# Fitting a minibinder to a greasy patch edged with arginines

How do you cover an oily surface that has positive charges around its rim? Nonpolar side chains gain from being buried, while charged ones need water or a polar partner. Our target, a MobA-like NTP transferase domain-containing protein from Alphaproteobacteria, puts both kinds in one largely helical site.

Target sequence: MSQVPVTVIILAAQRTGVVNPLAERAGVSHKCLVPICGRPLVEYVMETITTLPAIKAIRVVLEPEGQQDVDKVLEPFRARGIAVDLIDSDPNIVESVIAASKGEEGPFIITTADNVLLTQAGFEQMRDALGKTDAALGLAAREQVLSAHPEGQRRFYQLRDAGYANCNIYALANRKAFAAAETFREGGQFMNNPGRLVRAFGLFNILLMKLKLVSIKGAMRRISRRFGVEIEAVVFADGGLAIDVDNERTLSICEQLLPIRRPTDIRA

The 73-residue starting minibinder: MEEKKTTYIVYYLFDKKAYELKASIDENLNVTYKKKLLGKNGDKMVPKLIEKLKKMKGVEILGDDGIIALLKV

Folding the sequences together gives this model.
């Protein structure tokens, strides 16, 4: 059975006006260009995605200032016949995704350029969710993350059934799901504005989550009802999917895990 | 003193015990609560609890994740 073609959006932007500390130490403009095991972070993500069937297009999103250097990393993939484009980022992450989606009706899979432990199996789980739901987000439970590496994550969003870490991979069946995404602004806007949190989630849902009275399934059901779209959490058995490169510690962890977890054809 | 709080009473099951939780949440999303054990055999208590709660105004019966009902006070 052939896979449904998807457009992949890779978010590679940095915080406006701030050079990432890892990028600074490596002498590169953006974190996605930081070398790990001899190759830039974004290259690992590209290798995983481009070895999959039915990848319609890949759109890499970042500030124009870094695009020349990122384009050099992407060129070998274009030479293989893969449709890869660079898209100007917006300070608002939702606007960046919308810009990257232009000309496509979906489905979309969205991930980040520092997600070097993303696997073909994890990607396919997200693609499979698109047949069942309008939107999905990838998560891993605390036990599985710590099993992959005891320091793989330090913060978990504790719910009734488990603590969860975000795997920074999302699936959107079509453009309708973007309407729900407009309510979720990235960064500190939610944390800095209780009114926005209440408008987005509802006061009772926030209360239940703060009291740890809902499971992930219950939380997704409540959020889905509120936004009028079906949203599902995909909980990965592979906790390594929640480990990406954010700082010196996680860079070191991913350096340990890459040789063990990747097929020889994606290890450089 | 003008404190803008919203208070809920949540009835839920945890570890087969039934609880009543009275929680208040303020404008800054700070939560305070008082939890009360209703009984050790929560599963047996649920039908009676639901019957009682259905007689109350403003009660929402939920029935998932072990959350039985809520009431906004």
């Amino acid at each position: 059975m052939s896979q449904v073609p998807v457009t992949v959006i890779i978010l590679a932007a940095q915080r406006t006006g701030v050079v990432n500390p890892l990028a600074e130490r490596a002498g590169v403009s953006h974190k996605c260009l930081v070398p790990i095991c001899g190759r830039p972070l974004v290259e690992y993500v590209m290798e995983t995605i481009t070895t999959l069937p039915a990848i319609k297009a890949i759109r890499v999103v970042l500030e124009p200032e870094g695009q020349q250097d990122v384009d050099k990393v992407l060129e070998p993939f274009r030479a293989r016949g893969i449709a890869v484009d660079l898209i100007d980022s917006d300070p608002n992450i939702v606007e960046s995704v919308i810009a990257a989606s232009k000309g496509e009706e979906g489905p979309f899979i969205i991930t980040t350029a520092d997600n070097v432990l993303l696997t073909q199996a994890g990607f396919e789980q997200m693609r499979d969710a698109l047949g069942k739901t309008d939107a999905a987000l990838g998560l891993a439970a605390r036990e599985q993350v710590l099993s992959a590496h005891p320091e793989g994550q330090r913060r978990f969003y504790q719910l009734r059934d488990a603590g969860y870490a975000n795997c920074n991979i999302y699936a959107l069946a079509n453009r309708k799901a973007f309407a729900a995404a407009e309510t979720f602004r990235e960064g500190g806007q939610f944390m800095n504005n209780p009114g926005r949190l209440v408008r987005a989630f509802g006061l009772f849902n926030i209360l239940l989550m703060k009291l740890k009275l809902v499971s992930i399934k219950g939380a997704m059901r409540r959020i889905s009802r509120r936004f009028g779209v079906e949203i599902e959490a995909v909980v990965f058995a592979d906790g390594g999917l929640a480990i990406d490169v954010d700082n010196e510690r996680t860079l070191s962890i991913c350096e340990q895990l890459l040789p063990i977890r990747r097929p020889t054809d994606i290890r450089a | 003193m003008e404190e803008k709080k919203t208070t809920y009473i949540v009835y839920y099951l945890f570890d087969k015990k039934a609880y009543e939780l009275k929680a208040s949440i303020d404008e800054n999303l700070n939560v305070t609560y008082k939890k009360k054990l209703l009984g050790k055999n929560g599963d047996k208590m649920v039908p009676k609890l639901i019957e009682k709660l259905k007689k109350m105004k403003g009660v929402e019966i939920l029935g998932d994740d072990g959350i039985i009902a809520l009431l906004k006070v």

All structures and binding outcomes here are computed rather than measured in a laboratory. Each mutant is made from the running best and compared with it. Mutations are always in the binder, and target residues are marked as the target's.

## 1. V10I+D64E

Which binds more strongly, V10I+D64E or the starting design?

Prediction: The mutant appears stronger.

In the first strand, Val10 touches target Leu213, and the slightly larger isoleucine also reaches target Phe204. Loop residue Asp64 forms a salt bridge with target Arg221, and the longer glutamate adds target Arg222 and Arg225. Meanwhile, Asp65 loses its bridge to target Arg160, and Ile67 leaves target Leu213. Extra reach at either mutated position could explain the gain. Both mutations carry forward.

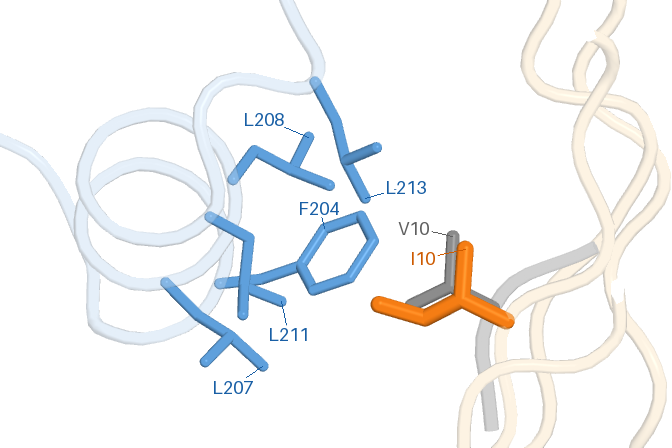
V10I near target Phe204 and Leu213, with the old side chain gray, the new one orange and target residues blue. In every panel, a dashed line is a polar contact in that particular model; the text goes by what most predictions agree on, which may be fewer bonds.

## 2. K16G+N41D

Should K16G+N41D be avoided?

Prediction: Not necessarily; it looks neutral.

Both mutations make the binder more negative, but neither loop position has a lasting contact with the target, before or after. The running best stays.

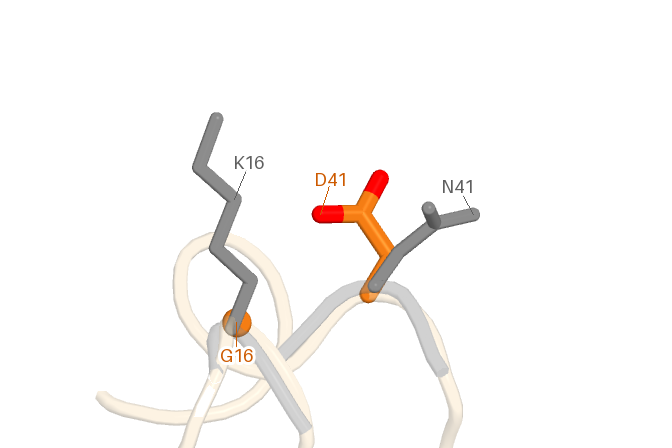
K16G+N41D, with no target residue close enough to draw.

## 3. L21I+L70A

Suppose L21I+L70A is introduced. What happens to binding?

Prediction: It likely improves.

In the second strand, Leu21 rests against target Leu211, whereas isoleucine meets target Leu213. In the fourth, Ala70 still touches target Phe204 despite being much smaller than leucine. Glu64 loses its bridge to target Arg221. The nonpolar surfaces may fit together more comfortably, though neither mutation can be credited alone. Both are kept.

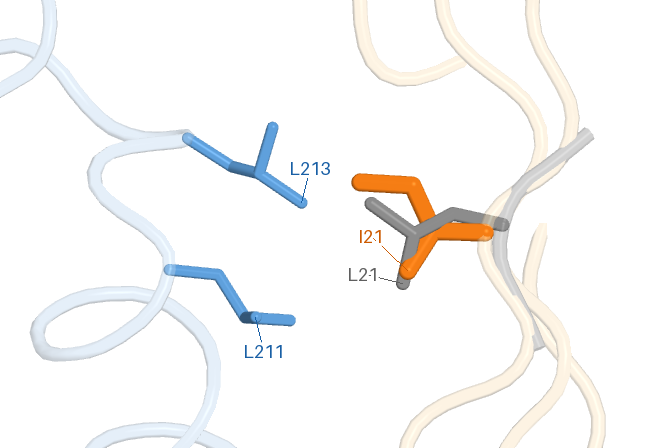
L21I beside target Leu211 and Leu213.

## 4. Y12K+L29G

Is Y12K+L29G tolerated without loss of affinity?

Prediction: No, computed affinity falls.

Leu29, in the third strand, nestles against target Pro194, Leu197 and Ile206. Glycine gives up that packing and keeps only the backbone hydrogen bond to target Lys210. In the first strand, Lys12 touches target Leu213 as tyrosine does, but brings positive charge near target Arg160. Lost packing and repulsion could both contribute. Neither mutation is kept.

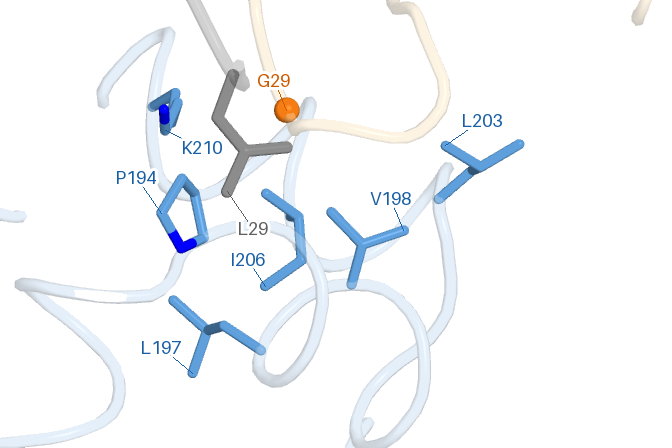
L29G near target Pro194, Leu197, Ile206 and Lys210.

## 5. F14E+G66D

Would F14E+G66D hurt the binder's grip?

Prediction: No, binding should hold steady.

First-strand position 14 only grazes target Arg160, as either phenylalanine or glutamate. At loop position 66, aspartate turns glycine's glancing contact with that arginine into a salt bridge. The bridge may merely repay the cost of taking water away from the charges. The running best is unchanged.

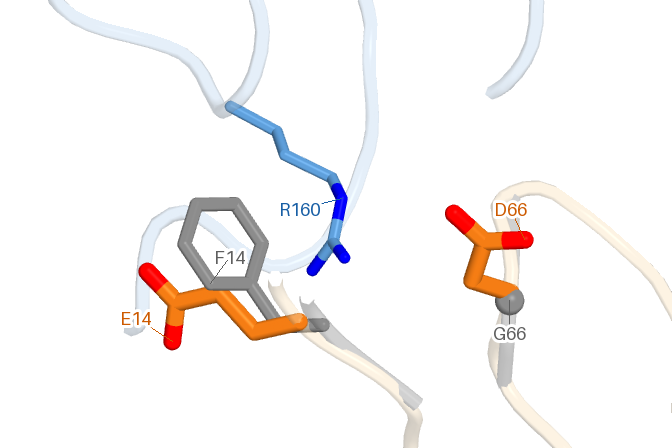
F14E+G66D around target Arg160.

## 6. V31I+D43E

How does V31I+D43E rank against the running best?

Prediction: The running best is expected to bind far more strongly.

Val31, in the third strand, sits against target Leu207, Lys210 and Leu211. In the mutant, the binder shifts, Ile31 has no stable contact, and Ala23 loses target Leu211. Helix position 43 stays off the interface in both designs. That suggests isoleucine is too bulky for valine's spot, although it is not tested alone. The pair is dropped.

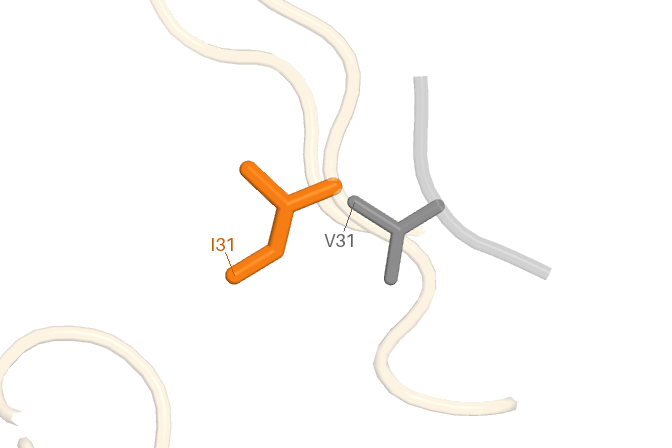
V31I with the old binder overlaid on the new pose and no target residue near enough to draw.

## 7. I10V+E64D

Is I10V+E64D a change to avoid?

Prediction: Not necessarily; modelled binding is about the same.

Val10 keeps target Phe204 but loses target Leu213, and Asp64 bridges to target Arg222 and Arg225 just as glutamate does. This undoes mutant 1 at no clear cost. Perhaps the longer side chains matter less with Ile21 and Ala70 present, but the contacts do not settle it. Ile10 and Glu64 stay.

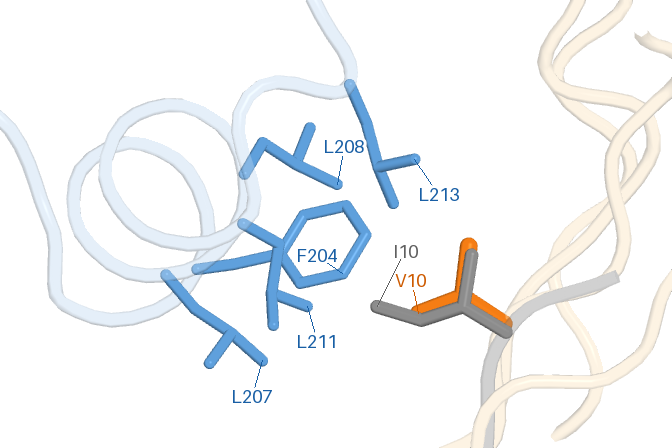
I10V near target Phe204 and Leu213.

## 8. Y12M+L29D

What happens to binding if Y12M+L29D goes in?

Prediction: It probably weakens sharply.

Met12 preserves the contact with target Leu213. Asp29 keeps the backbone hydrogen bond, but trades leucine's nonpolar partners for contact with target Gly195 and a salt bridge to target Arg199. Ile10 and Ala23 also lose some packing. Together with mutant 4, this hints that Leu29's greasy side chain matters, though position 12 changes both times. Neither mutation is kept.

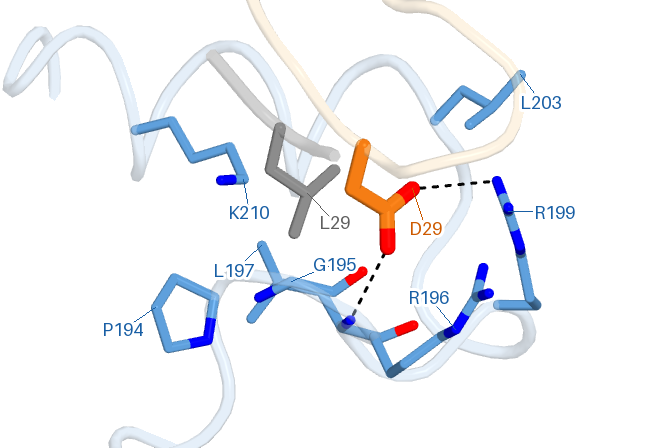
L29D near target Pro194, Gly195, Arg199 and Lys210.

## 9. E64D+A70T

Can the binder take E64D+A70T without losing affinity?

Prediction: Yes, with computed affinity essentially unchanged.

Asp64 pairs with target Arg221 in place of target Arg222 and Arg225, while Thr70 keeps alanine's contact with target Phe204. The arginine cluster seems to offer an acid a choice of partners. The running best stays.

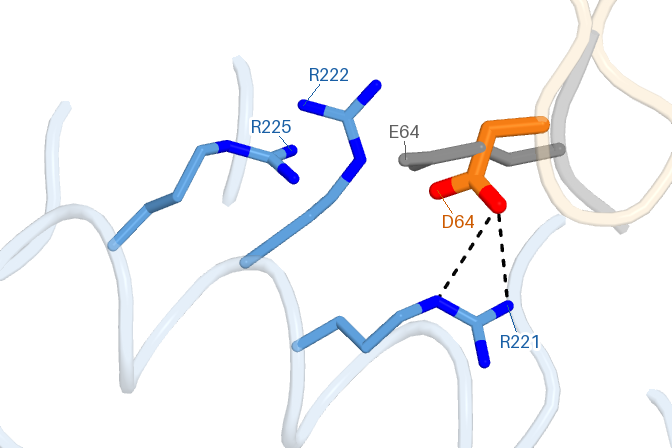
E64D beside target Arg221, Arg222 and Arg225.

## 10. F14K+A23M

Would F14K+A23M loosen the binder's hold?

Prediction: Yes, modelled binding is much weaker.

Ala23, in the second strand, fits against target Leu207 and Leu211. Methionine adds target Phe204, but Ile10 loses target Leu213, so the added bulk may disturb neighbouring packing. Lys14 loses phenylalanine's faint contact with target Arg160, possibly through repulsion. Either mutation could be responsible, and both are dropped.

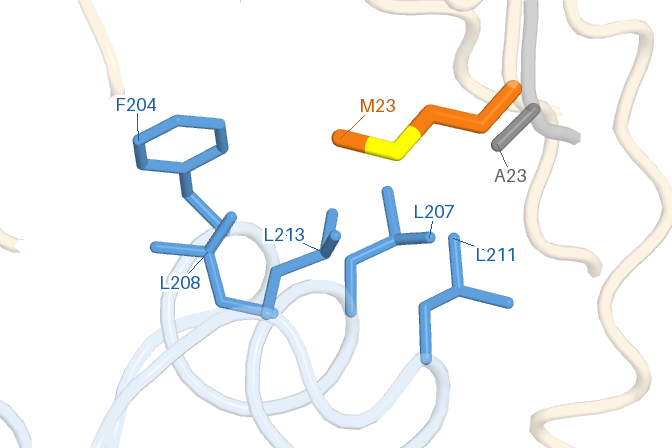
A23M among target Phe204, Leu207 and Leu211.

## 11. I10V+G66D

Which binds more strongly, I10V+G66D or the running best?

Prediction: Neither; they look equivalent.

Val10 keeps target Leu213 and swaps target Phe204 for target Leu208. Asp66 again bridges to target Arg160, again with no net gain for the mutant. Position 10 seems to accept either branched side chain. The running best is unchanged.

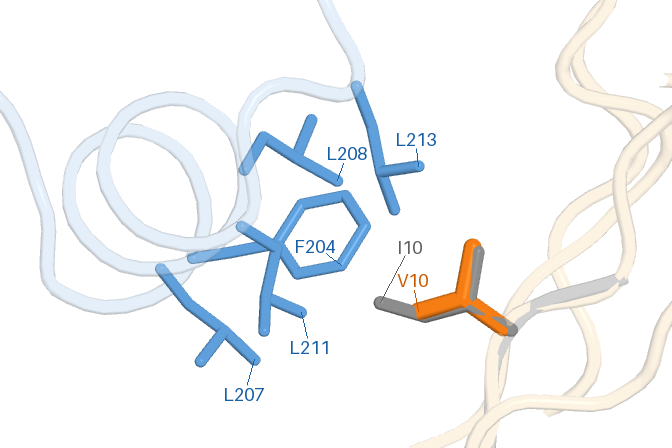
I10V near target Phe204, Leu208 and Leu213.

## 12. L13R+E64G

Should L13R+E64G be avoided?

Prediction: Yes, expected binding drops steeply.

In the running best, first-strand Leu13 makes a backbone hydrogen bond to target Arg160, and Glu64 bridges to target Arg222 and Arg225. The mutant cannot be placed reliably on the target, so its contacts are unknown. Adding a positive charge while removing an acid plausibly suits this arginine-rich rim poorly. Neither mutation is kept.

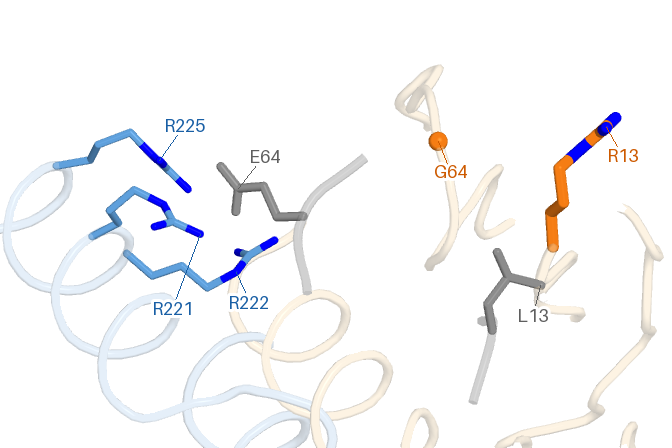
L13R+E64G overlaid on the earlier design's pose, with target Arg221, Arg222 and Arg225.

## 13. Y8L+D65E

Suppose the binder carries Y8L+D65E. How does binding respond?

Prediction: It probably weakens.

In the first strand, Leu8 touches target Phe204 and Leu207, as tyrosine does. In the loop, Glu65 keeps aspartate's hydrogen bonds to target Arg160 and Ser215 but loses contact with target Val214. It adds a salt bridge to target Arg160 and hydrogen bonds to the backbone of target Ser215 and Gly218. These contacts do not readily explain the decline, though leucine may cover the patch less well than an aromatic ring. The pair is dropped.

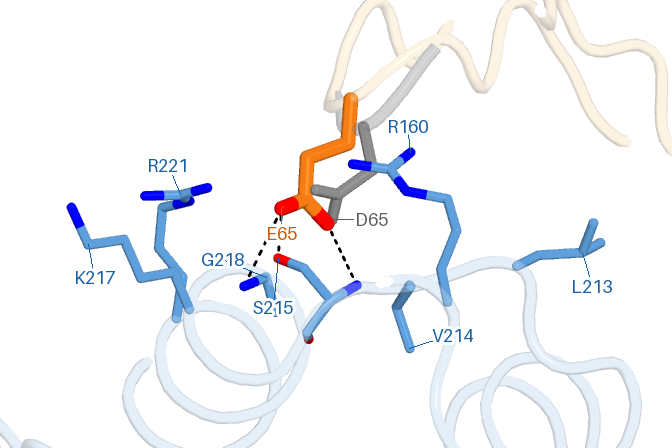
D65E near target Arg160, Val214, Ser215 and Gly218.

## 14. A18L+G66R

Is A18L+G66R tolerated without loss of affinity?

Prediction: Yes, and computed affinity even improves.

Second-strand position 18 makes no lasting target contact as alanine or leucine. Arg66 lies against target Arg160, which glycine only brushes, and Asp65 gains a hydrogen bond to the backbone of target Ser215. Arginines can stack despite their like charges, and replacing glycine may steady the loop, but neither mutation is tested alone. Both carry forward.

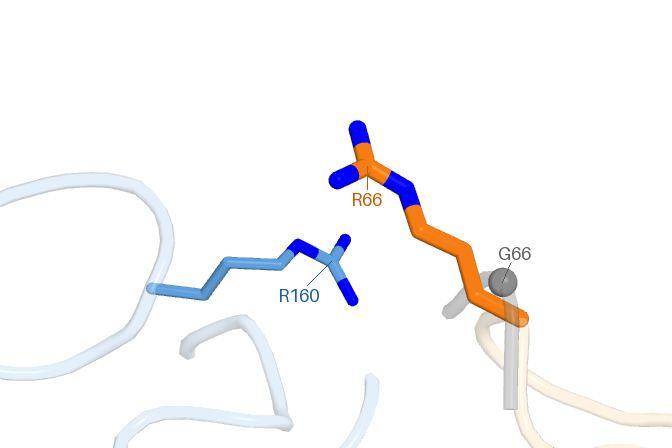
G66R beside target Arg160.

## The resulting design

Mutant 14 is the overall best. It carries V10I+A18L+L21I+D64E+G66R+L70A and is predicted to bind far better than the starting design.

Final sequence: MEEKKTTYIIYYLFDKKLYEIKASIDENLNVTYKKKLLGKNGDKMVPKLIEKLKKMKGVEILGEDRIIAALKV

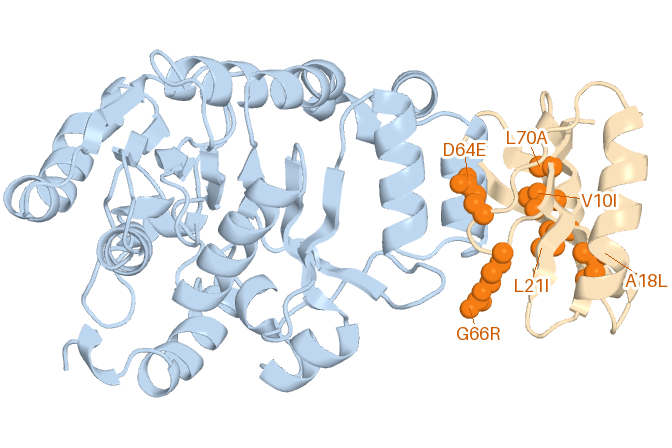
The final complex, with the target pale blue, the binder pale orange and side chains that differ from the start as orange spheres.

## What this target wants

The predictions favor a closely fitted nonpolar sheet over target Leu203, Phe204, Leu207, Leu211 and Leu213. The binder supplies aromatic Tyr8, Tyr12 and Tyr33, branched Ile10, Ile21 and Ile25, and compact Ala23 and Val31, while Leu29 extends the cover to target Pro194 and Ile206. Valine also appears acceptable at position 10, and a small alanine or threonine suffices at 70.

At the rim, they favor either acid at position 64, facing target Arg221, Arg222 and Arg225, with Asp65 hydrogen-bonding to target Arg160 and Ser215. Arg66 can lie alongside target Arg160, whereas a salt bridge from that position brings no evident gain.

Because the mutations come in pairs, the warnings are inferences: avoid extra bulk at 23 and 31, glycine or a charge at 29, and positive charges at 12 to 14. Keep the acid at 64, and avoid replacing Tyr8 and Asp65 together.